Designing a minibinder against a Massarineae acyl-CoA N-acyltransferase

Target sequence, possibly one domain of the enzyme: MMAILVQEASDADILRACEMETAAYGPGNMSVFFPGPFPPTRWTGRATHIIEMRKNDPTARLLKAVDEETGEQIAFAKWHIYETPEAVASAPTRPVPAGPGVNEEACKAFFGGLIQRKKAIMGTKPHLYLHMLHTDPKYQRRGAASALLSWGTKRGDELGLPAYLESSSQAHVLYGRHGFQDVEVLEVNLQQFGGGEKTHSAPLMVRKPQGDRADRDCENSSGI

Starting binder: DRARRRLAELLSSLDPAERRRFRRDARREVENYGPEALPAVVAFFLLAKGLADEEDREFLRRQ

Backbone model:
């Protein structure tokens, strides 16, 4: 059984994280939004931007999951911890993808929609936000994604704060197992962006902290 | 050339554990994306070590 260690990611770890991100999406999942072409090394540019983002955003927590025996980085997460309404209000607005190889109108509709809907759902309420969660395809089903999720949900329980994320279809069941529940689904019709009659959907999910019903954990049928 | 010089400078800055990590990551990138990936990986690791010069940063921005 593989032991998974969760650690803060160094700047050097971020290159591998971007490689995982590209592999996890695959050509067919997001091809309407990112049709390309892209140079083979574009992930070094993305990794550089993430390093710069961390310098400018103290709420960001970049984590890696590591196989304890080999030291291999096998998954990556980016959490934000917004402990006050002021931290939420001052958080930089996430940029909508743009530039060469990007379908900017499709990205504006979907990623712009995600930004708008998060603001409406969470307002300025303190919360944790899972921006990124990627696992190396060769190391899936080893508990790495769950370990990275548990890191954040444990922090949420300790702080008494809800957590928010925008789910892919692939990760939706996993998030449900960790106590996330749908509060809304964002849907974008891809027809106007060259995607045929396809609708792209993202469940928007919230997890309540597990401390708001403390007596429930101790409650059984006889203990009311 | 510049690529070879920057690789040598990076390697001289790394302890043995960092060097093993660089070699592993660089090998993976070259195997996945070809030898053209190596200069970008070198520049990125220089950036992560705080050793990138302006030419390295300009190169990375073009990626």
């Amino acid at each position: 059984m593989m032991a998974i260690l969760v650690q803060e990611a160094s700047d050097a770890d971020i290159l591998r994280a971007c490689e995982m991100e590209t592999a996890a999406y695959g050509p067919g999942n997001m091809s309407v939004f990112f049709p390309g072409p892209f140079p083979p090394t574009r992930w070094t540019g993305r990794a550089t931007h993430i390093i710069e983002m961390r310098k400018n955003d103290p709420t960001a927590r970049l984590l890696k999951a590591v196989d304890e025996e080999t030291g291999e980085q096998i998954a990556f997460a980016k959490w934000h911890i917004y402990e006050t309404p002021e931290a939420v209000a001052s958080a930089p607005t996430r940029p909508v993808p743009a530039g060469p190889g990007v379908n900017e109108e499709a990205c504006k509709a979907f990623f712009g929609g995600l930004i708008q809907r998060k603001k409406a759902i969470m307002g300025t309420k303190p919360h944790l936000y899972l921006h990124m969660l990627h696992t190396d395809p060769k190391y899936q089903r080893r508990g790495a994604a769950s370990a990275l999720l548990s890191w954040g949900t444990k922090r949420g329980d300790e702080l008494g704060l809800p957590a928010y994320l925008e789910s892919s279809s692939q990760a939706h069941v996993l998030y449900g197992r960790h106590g996330f529940q749908d509060v809304e689904v964002l849907e974008v019709n891809l027809q106007q962006f060259g995607g045929g009659e396809k609708t792209h959907s993202a469940p928007l999910m919230v997890r309540k902290p597990q401390g708001d019903r403390a007596d429930r954990d101790c409650e059984n049928s006889s203990g009311i | 050339d510049r690529a070879r010089r920057r690789l040598a400078e990076l390697l001289s800055s790394l302890d043995p554990a960092e060097r093993r990590r660089f070699r592993r990551d660089a090998r993976r990138e070259v195997e996945n994306y070809g030898p053209e990936a190596l200069p970008a990986v070198v520049a990125f690791f220089l950036l992560a070590k705080g050793l990138a010069d302006e030419e390295d940063r300009e190169f990375l921005r073009r990626q």

The site is mostly helical. The target's Ala12, Leu15, Trp43, Ala47 and Ile51 offer nonpolar surface, alongside Thr41, Thr44, Thr48 and the charged Asp11, Asp13, Arg16 and Glu19. All structures and outcomes here are computed, and none is confirmed by experiment. Each mutant edits the best binder so far, the parent, and is compared with it.

Q: What happens to predicted binding with Arg21 to Asp?

A: It is roughly unchanged, and the parent stays. This helix 2 position loses its salt bridge to target Asp13 and its backbone hydrogen bond to target Ala12, so both seem dispensable in this parent.

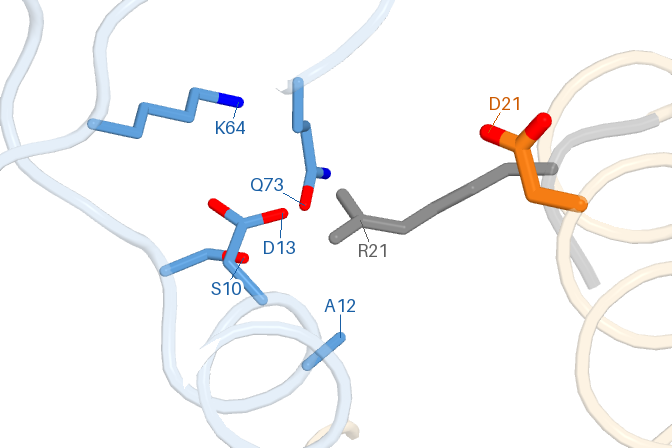
Arg21 (gray) to Asp (orange), with target residues including Ala12 and Asp13 in blue. Here and below, any dashes link polar atoms that lie close in one sampled model; only those that persist from model to model count as bonds in the text.

Q: Would Phe44 to Ile give a firmer predicted hold?

A: No, a looser one. From helix 3, Phe44 rests against target Ala12, Leu15, Ala47 and Ile51, whereas the mutant cannot be placed reliably. The smaller, branched isoleucine probably covers this patch less well.

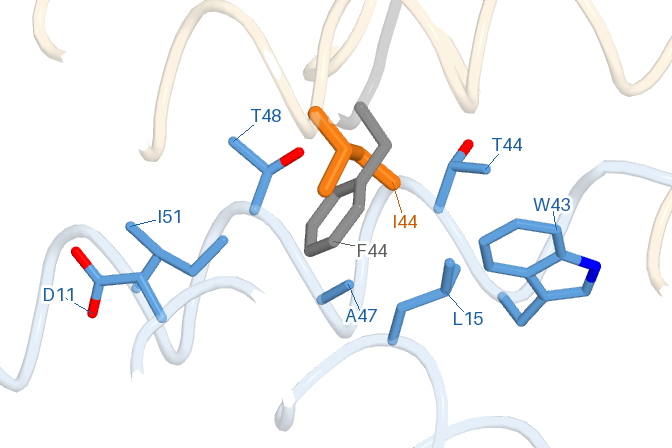
Phe44 to Ile, near target Leu15, Ala47 and Ile51.

Q: Does Phe44 to Asp make a better or a worse binder?

A: A far worse one is predicted, with no dependable pose. Replacing the ring with a carboxylate likely both removes packing and puts a charge against nonpolar surface.

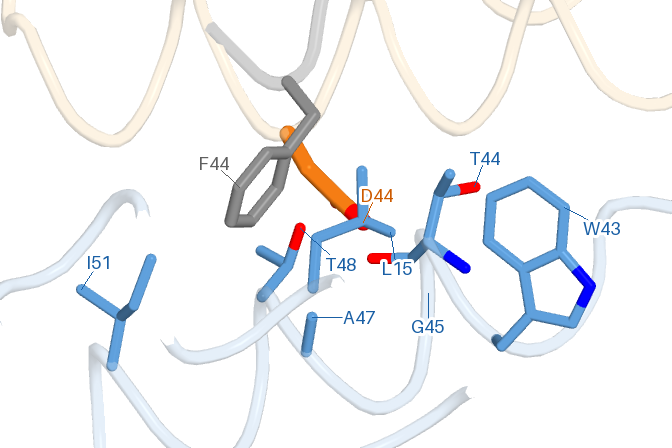
Phe44 to Asp, overlaid on the parent's pose near target Leu15 and Ile51.

Q: How does predicted binding respond to Leu47 to Ala with Ala48 to Leu?

A: It weakens, and the docking becomes uncertain. In the parent's helix 3, Leu47 meets target Thr48, and Ala48 meets target Asp11 and Ala12. A gap at the first position or crowding at the second could be responsible.

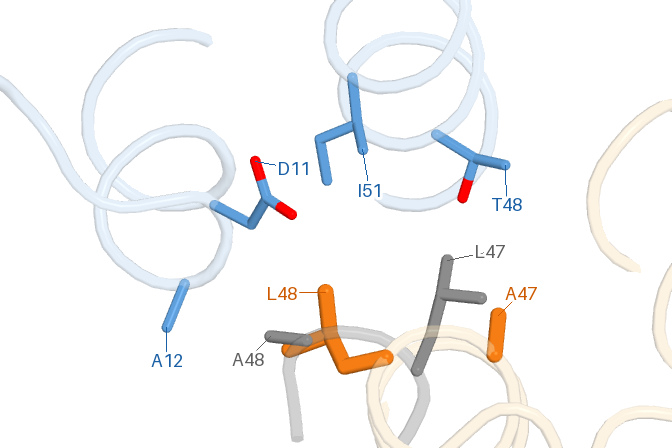
Leu47 to Ala and Ala48 to Leu, near target Asp11, Ala12 and Thr48.

Q: Would Glu36 to Arg with Gln63 to Met tighten the modelled grip?

A: No, it loosens, leaving no clear pose. Glu36 in helix 3 only grazes target Thr41, while the terminal Gln63 hydrogen-bonds to it. Methionine is poorly suited to that bond, but either edit may contribute.

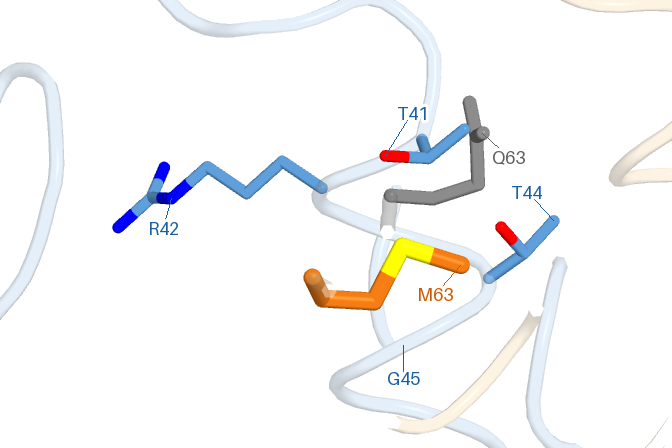
Gln63 to Met, near target Thr41 and Arg42.

Q: Is the binder expected to be better or worse with Ala40 to Asp?

A: Worse, and its placement is doubtful. Ala40 in helix 3 nestles against target Thr41 and Thr44, where a larger, charged group probably fits badly.

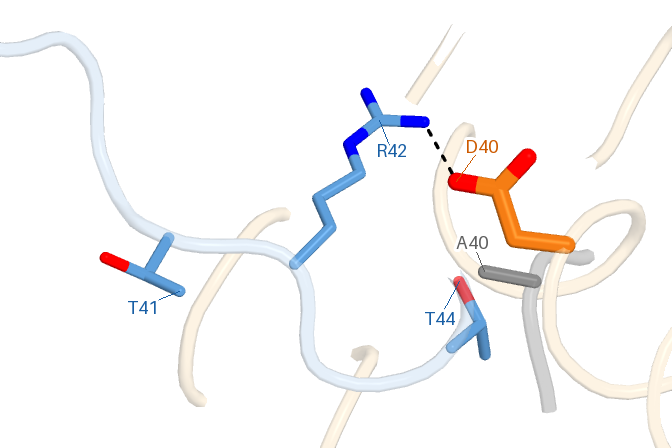
Ala40 to Asp, near target Thr41 and Thr44.

Q: What does Ala3 to Phe do to predicted binding?

A: It improves it, and this mutant becomes the parent. Neither side chain at this helix 1 position steadily touches the target, so the contacts do not explain the gain.

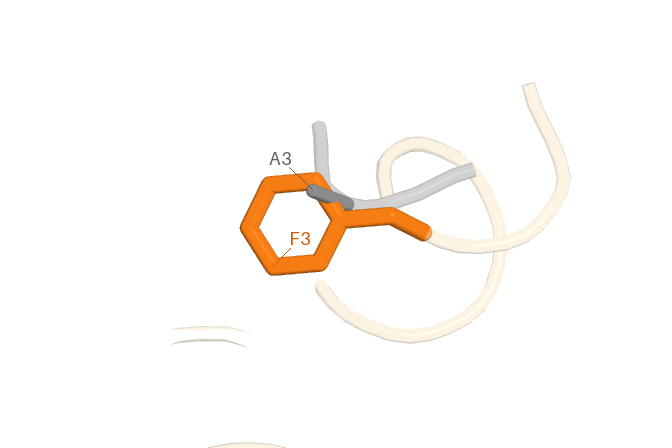
Ala3 to Phe, with no target residue close enough to draw.

Q: Would Leu47 to Ala alone give a firmer computed hold?

A: No, a much weaker one, without a reliable pose. Alanine probably cannot reach target Thr48 as leucine does. With position 48 untouched, this mutant shows that Leu47 matters in itself.

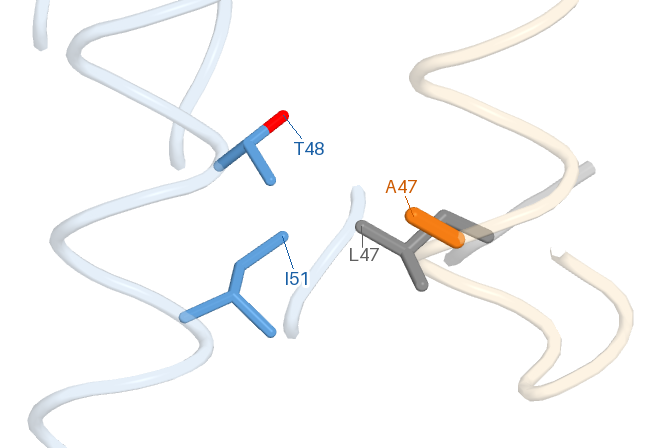
Leu47 to Ala, near target Thr48 and Ile51.

Q: Do Asp15 to Ser and Leu60 to Thr make a better or a worse binder?

A: A far worse one is predicted, with uncertain docking. The binder's loop residue Asp15 has no steady target contact, while Leu60 in helix 4 leans on target Thr48. That makes the leucine edit the likelier cause, though this pair cannot prove it.

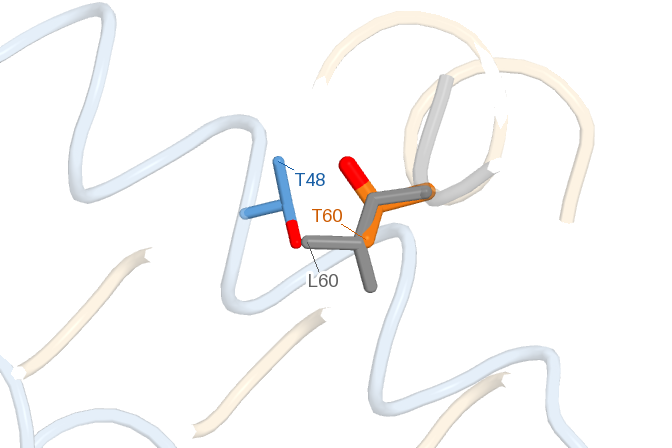
Leu60 to Thr, beside target Thr48.

Q: What happens if Leu47 to Ala is combined with Leu60 to Thr?

A: Predicted binding falls sharply, and no convincing pose remains. Both leucines contact target Thr48 in the parent, and shortening them probably uncovers it.

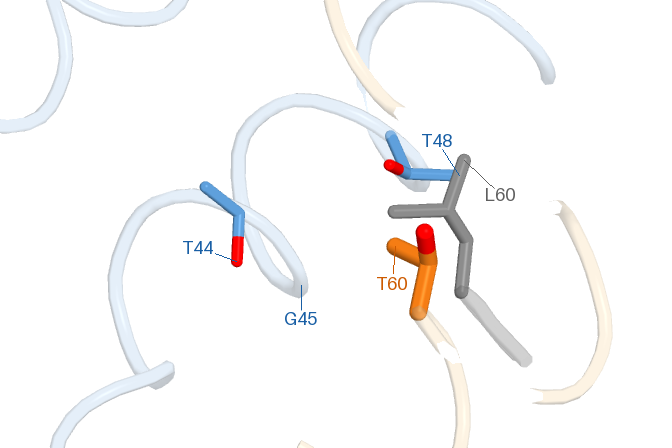
Leu60 to Thr, overlaid on the parent's pose near target Thr44 and Thr48.

Q: Would Ala40 to Arg with Val41 to Ala strengthen the predicted hold?

A: No, it weakens greatly, and the placement is unclear. Ala40 sits against target Thr41 and Thr44, while its neighbour Val41 just brushes target Leu15 and Thr44. Crowding by arginine would fit the earlier aspartate result, but the edits are not separated.

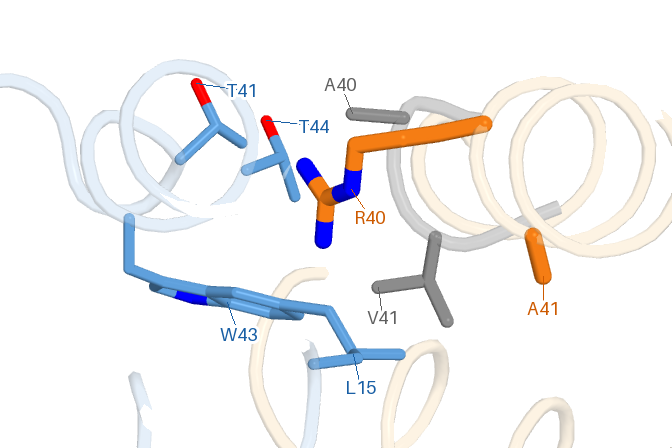
Ala40 to Arg and Val41 to Ala, near target Leu15, Thr41 and Thr44.

Q: Does Asp25 to Leu give a better or a worse predicted binder?

A: A far worse one, which cannot be docked with confidence. Asp25 in helix 2 has no steady partner on the target, so the contacts leave this loss unexplained.

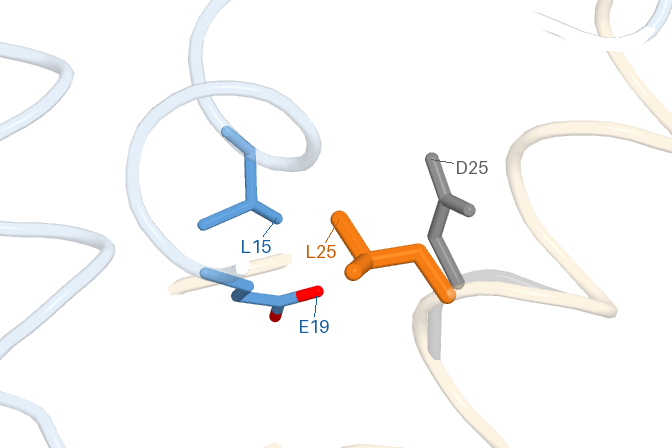
Asp25 to Leu, overlaid on the parent's pose near target Leu15 and Glu19.

Q: What becomes of modelled binding with Arg21 to Asn and Glu29 to Arg?

A: It gets weaker. In helix 2, Arg29 replaces a like-charge pairing with a salt bridge to target Glu19 and also touches target Trp43. However, position 21 loses its bridge to target Asp13, and binder Phe44 leaves target Thr44. One attractive new contact does not ensure a net gain.

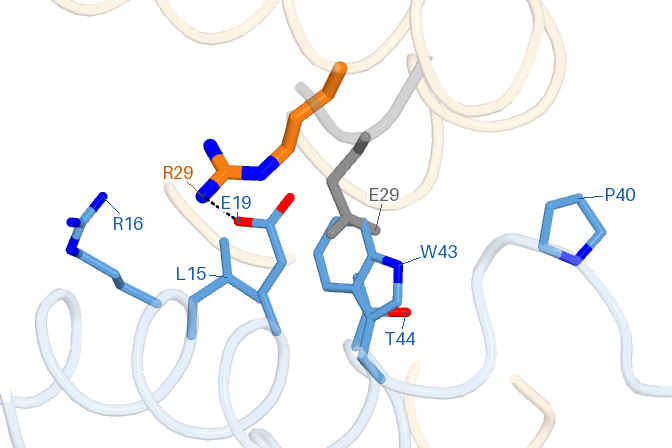
Glu29 to Arg, near target Glu19 and Trp43.

Q: Would Leu60 to Thr alone be expected to hold more firmly?

A: No, far less firmly, with no trustworthy pose. This edit is thus harmful without its earlier companions. A short, polar threonine probably cannot replace leucine's packing against target Thr48.

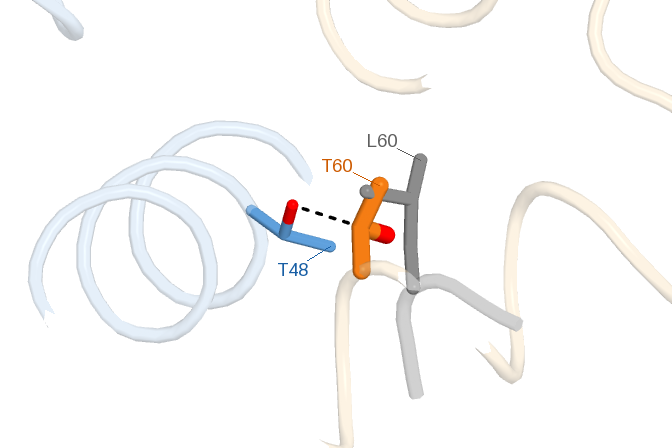
Leu60 to Thr, with target Thr48.

Q: Do Asp25 to Leu and Glu29 to Ala together make a better or a worse binder?

A: A far better one is predicted, and it becomes the parent. Leu25 now lies against target Ala12 and Arg16. Glu29 had pressed against target Leu15 and the like-charged Glu19, whereas Ala29 touches target Trp43. Binder Asn32 gains a hydrogen bond to target Glu19, and binder Tyr33 and Val41 gain packing against target Glu19 and Trp43, respectively. Binder Phe44, Ala48 and Gln63 give up some packing.

Since Leu25 alone is harmful, removing the repulsion at position 29 may let helix 2 settle where the leucine becomes useful. Ala29 is not tested alone, so its share is unknown.

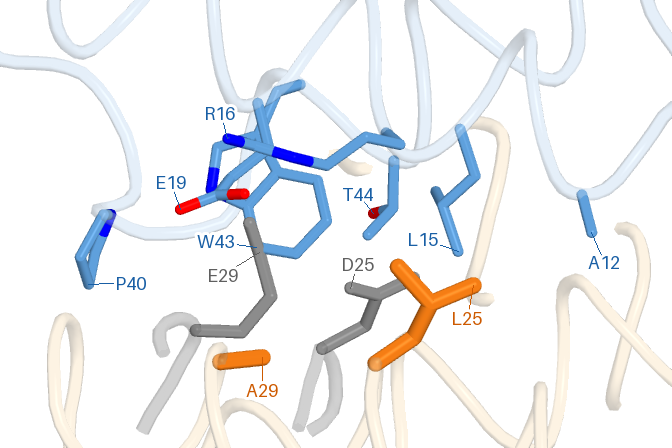
Asp25 to Leu and Glu29 to Ala, near target Ala12, Arg16, Glu19 and Trp43.

Q: What happens to computed binding with Arg21 to Tyr and Tyr33 to Arg?

A: It drops steeply, and the pose becomes unreliable. In this parent's helix 2, Arg21 pairs with target Asp13 and hydrogen-bonds to target Gln73, while Tyr33 rests on target Glu19, Pro40 and Trp43. Losing either the salt bridge or the ring's packing could explain the drop.

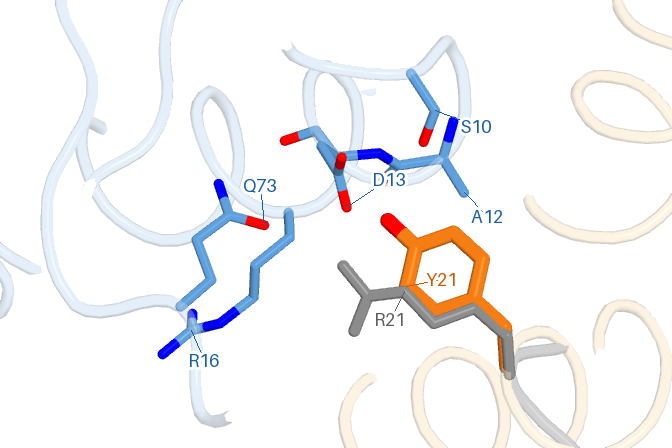
Arg21 to Tyr, overlaid on the parent's pose near target Asp13 and Gln73.

Q: Would Arg21 to Glu with Ala29 to Leu firm up the predicted hold?

A: No, it is far weaker. Glu21 loses the links to target Asp13 and Gln73 and only skims target Ala12. Leu29 reaches target Glu19 as well as Trp43, but binder Asn32 loses its hydrogen bond, and binder Leu25 and Ala40 lose some packing. Charge reversal, extra bulk or both may be at fault.

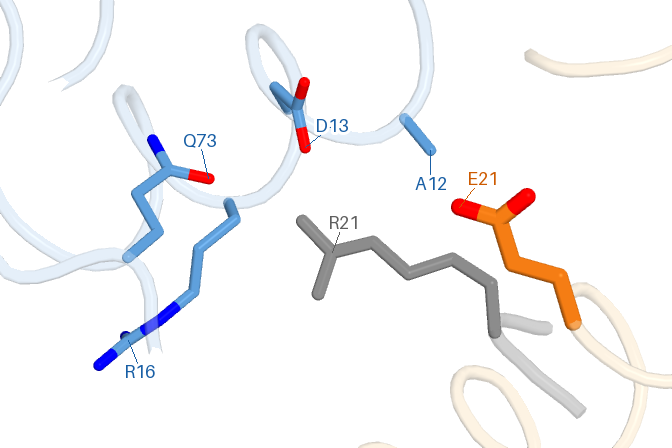
Arg21 to Glu, near target Ala12, Asp13 and Gln73.

Q: Do Ala48 to His and Gln63 to Ile yield a better or a worse predicted binder?

A: A far worse one, of uncertain placement. Histidine may be too large where Ala48 meets target Asp11, and isoleucine's side chain cannot keep the hydrogen bond to target Thr41. Neither edit is isolated.

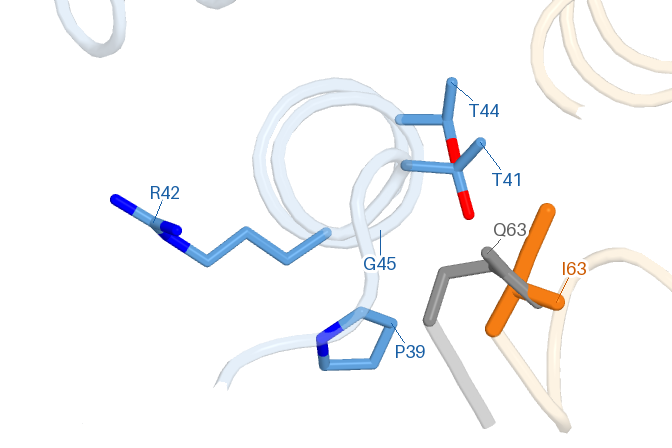
Gln63 to Ile, near target Thr41 and Arg42.

The best design overall carries Ala3 to Phe, Asp25 to Leu and Glu29 to Ala. It is predicted to bind far better than the start, with a confidently modelled interface.

Final binder: DRFRRRLAELLSSLDPAERRRFRRLARRAVENYGPEALPAVVAFFLLAKGLADEEDREFLRRQ

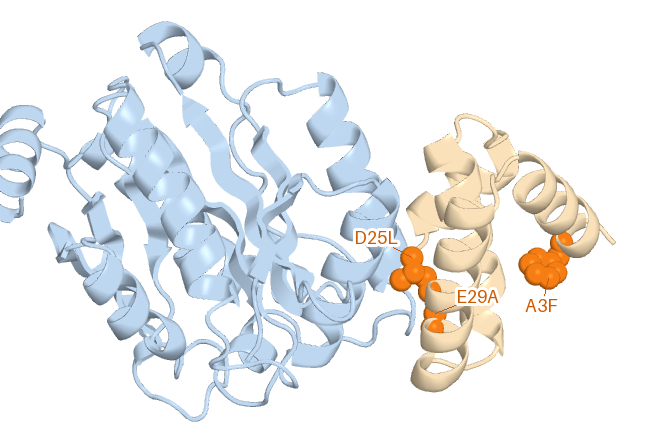
The final complex, with the target pale blue, the binder pale orange, and binder Phe3, Leu25 and Ala29 as orange spheres.

The predictions favor large nonpolar side chains on the binder: an aromatic Phe44 over target Leu15, Ala47 and Ile51, with Leu47 and Leu60 along the target helix bearing Thr44 and Thr48. They also favor a small Ala40, Leu25 paired with Ala29, and Phe3 for reasons the contacts do not reveal.

On less direct evidence from paired edits, they favor keeping binder Arg21 by target Asp13, Tyr33 by target Trp43, a small Ala48 by target Asp11, and Gln63 hydrogen-bonded to target Thr41. They argue against shrinking the large nonpolar residues, adding charge at binder positions 40 or 44, and introducing Leu25 while Glu29 still faces target Glu19.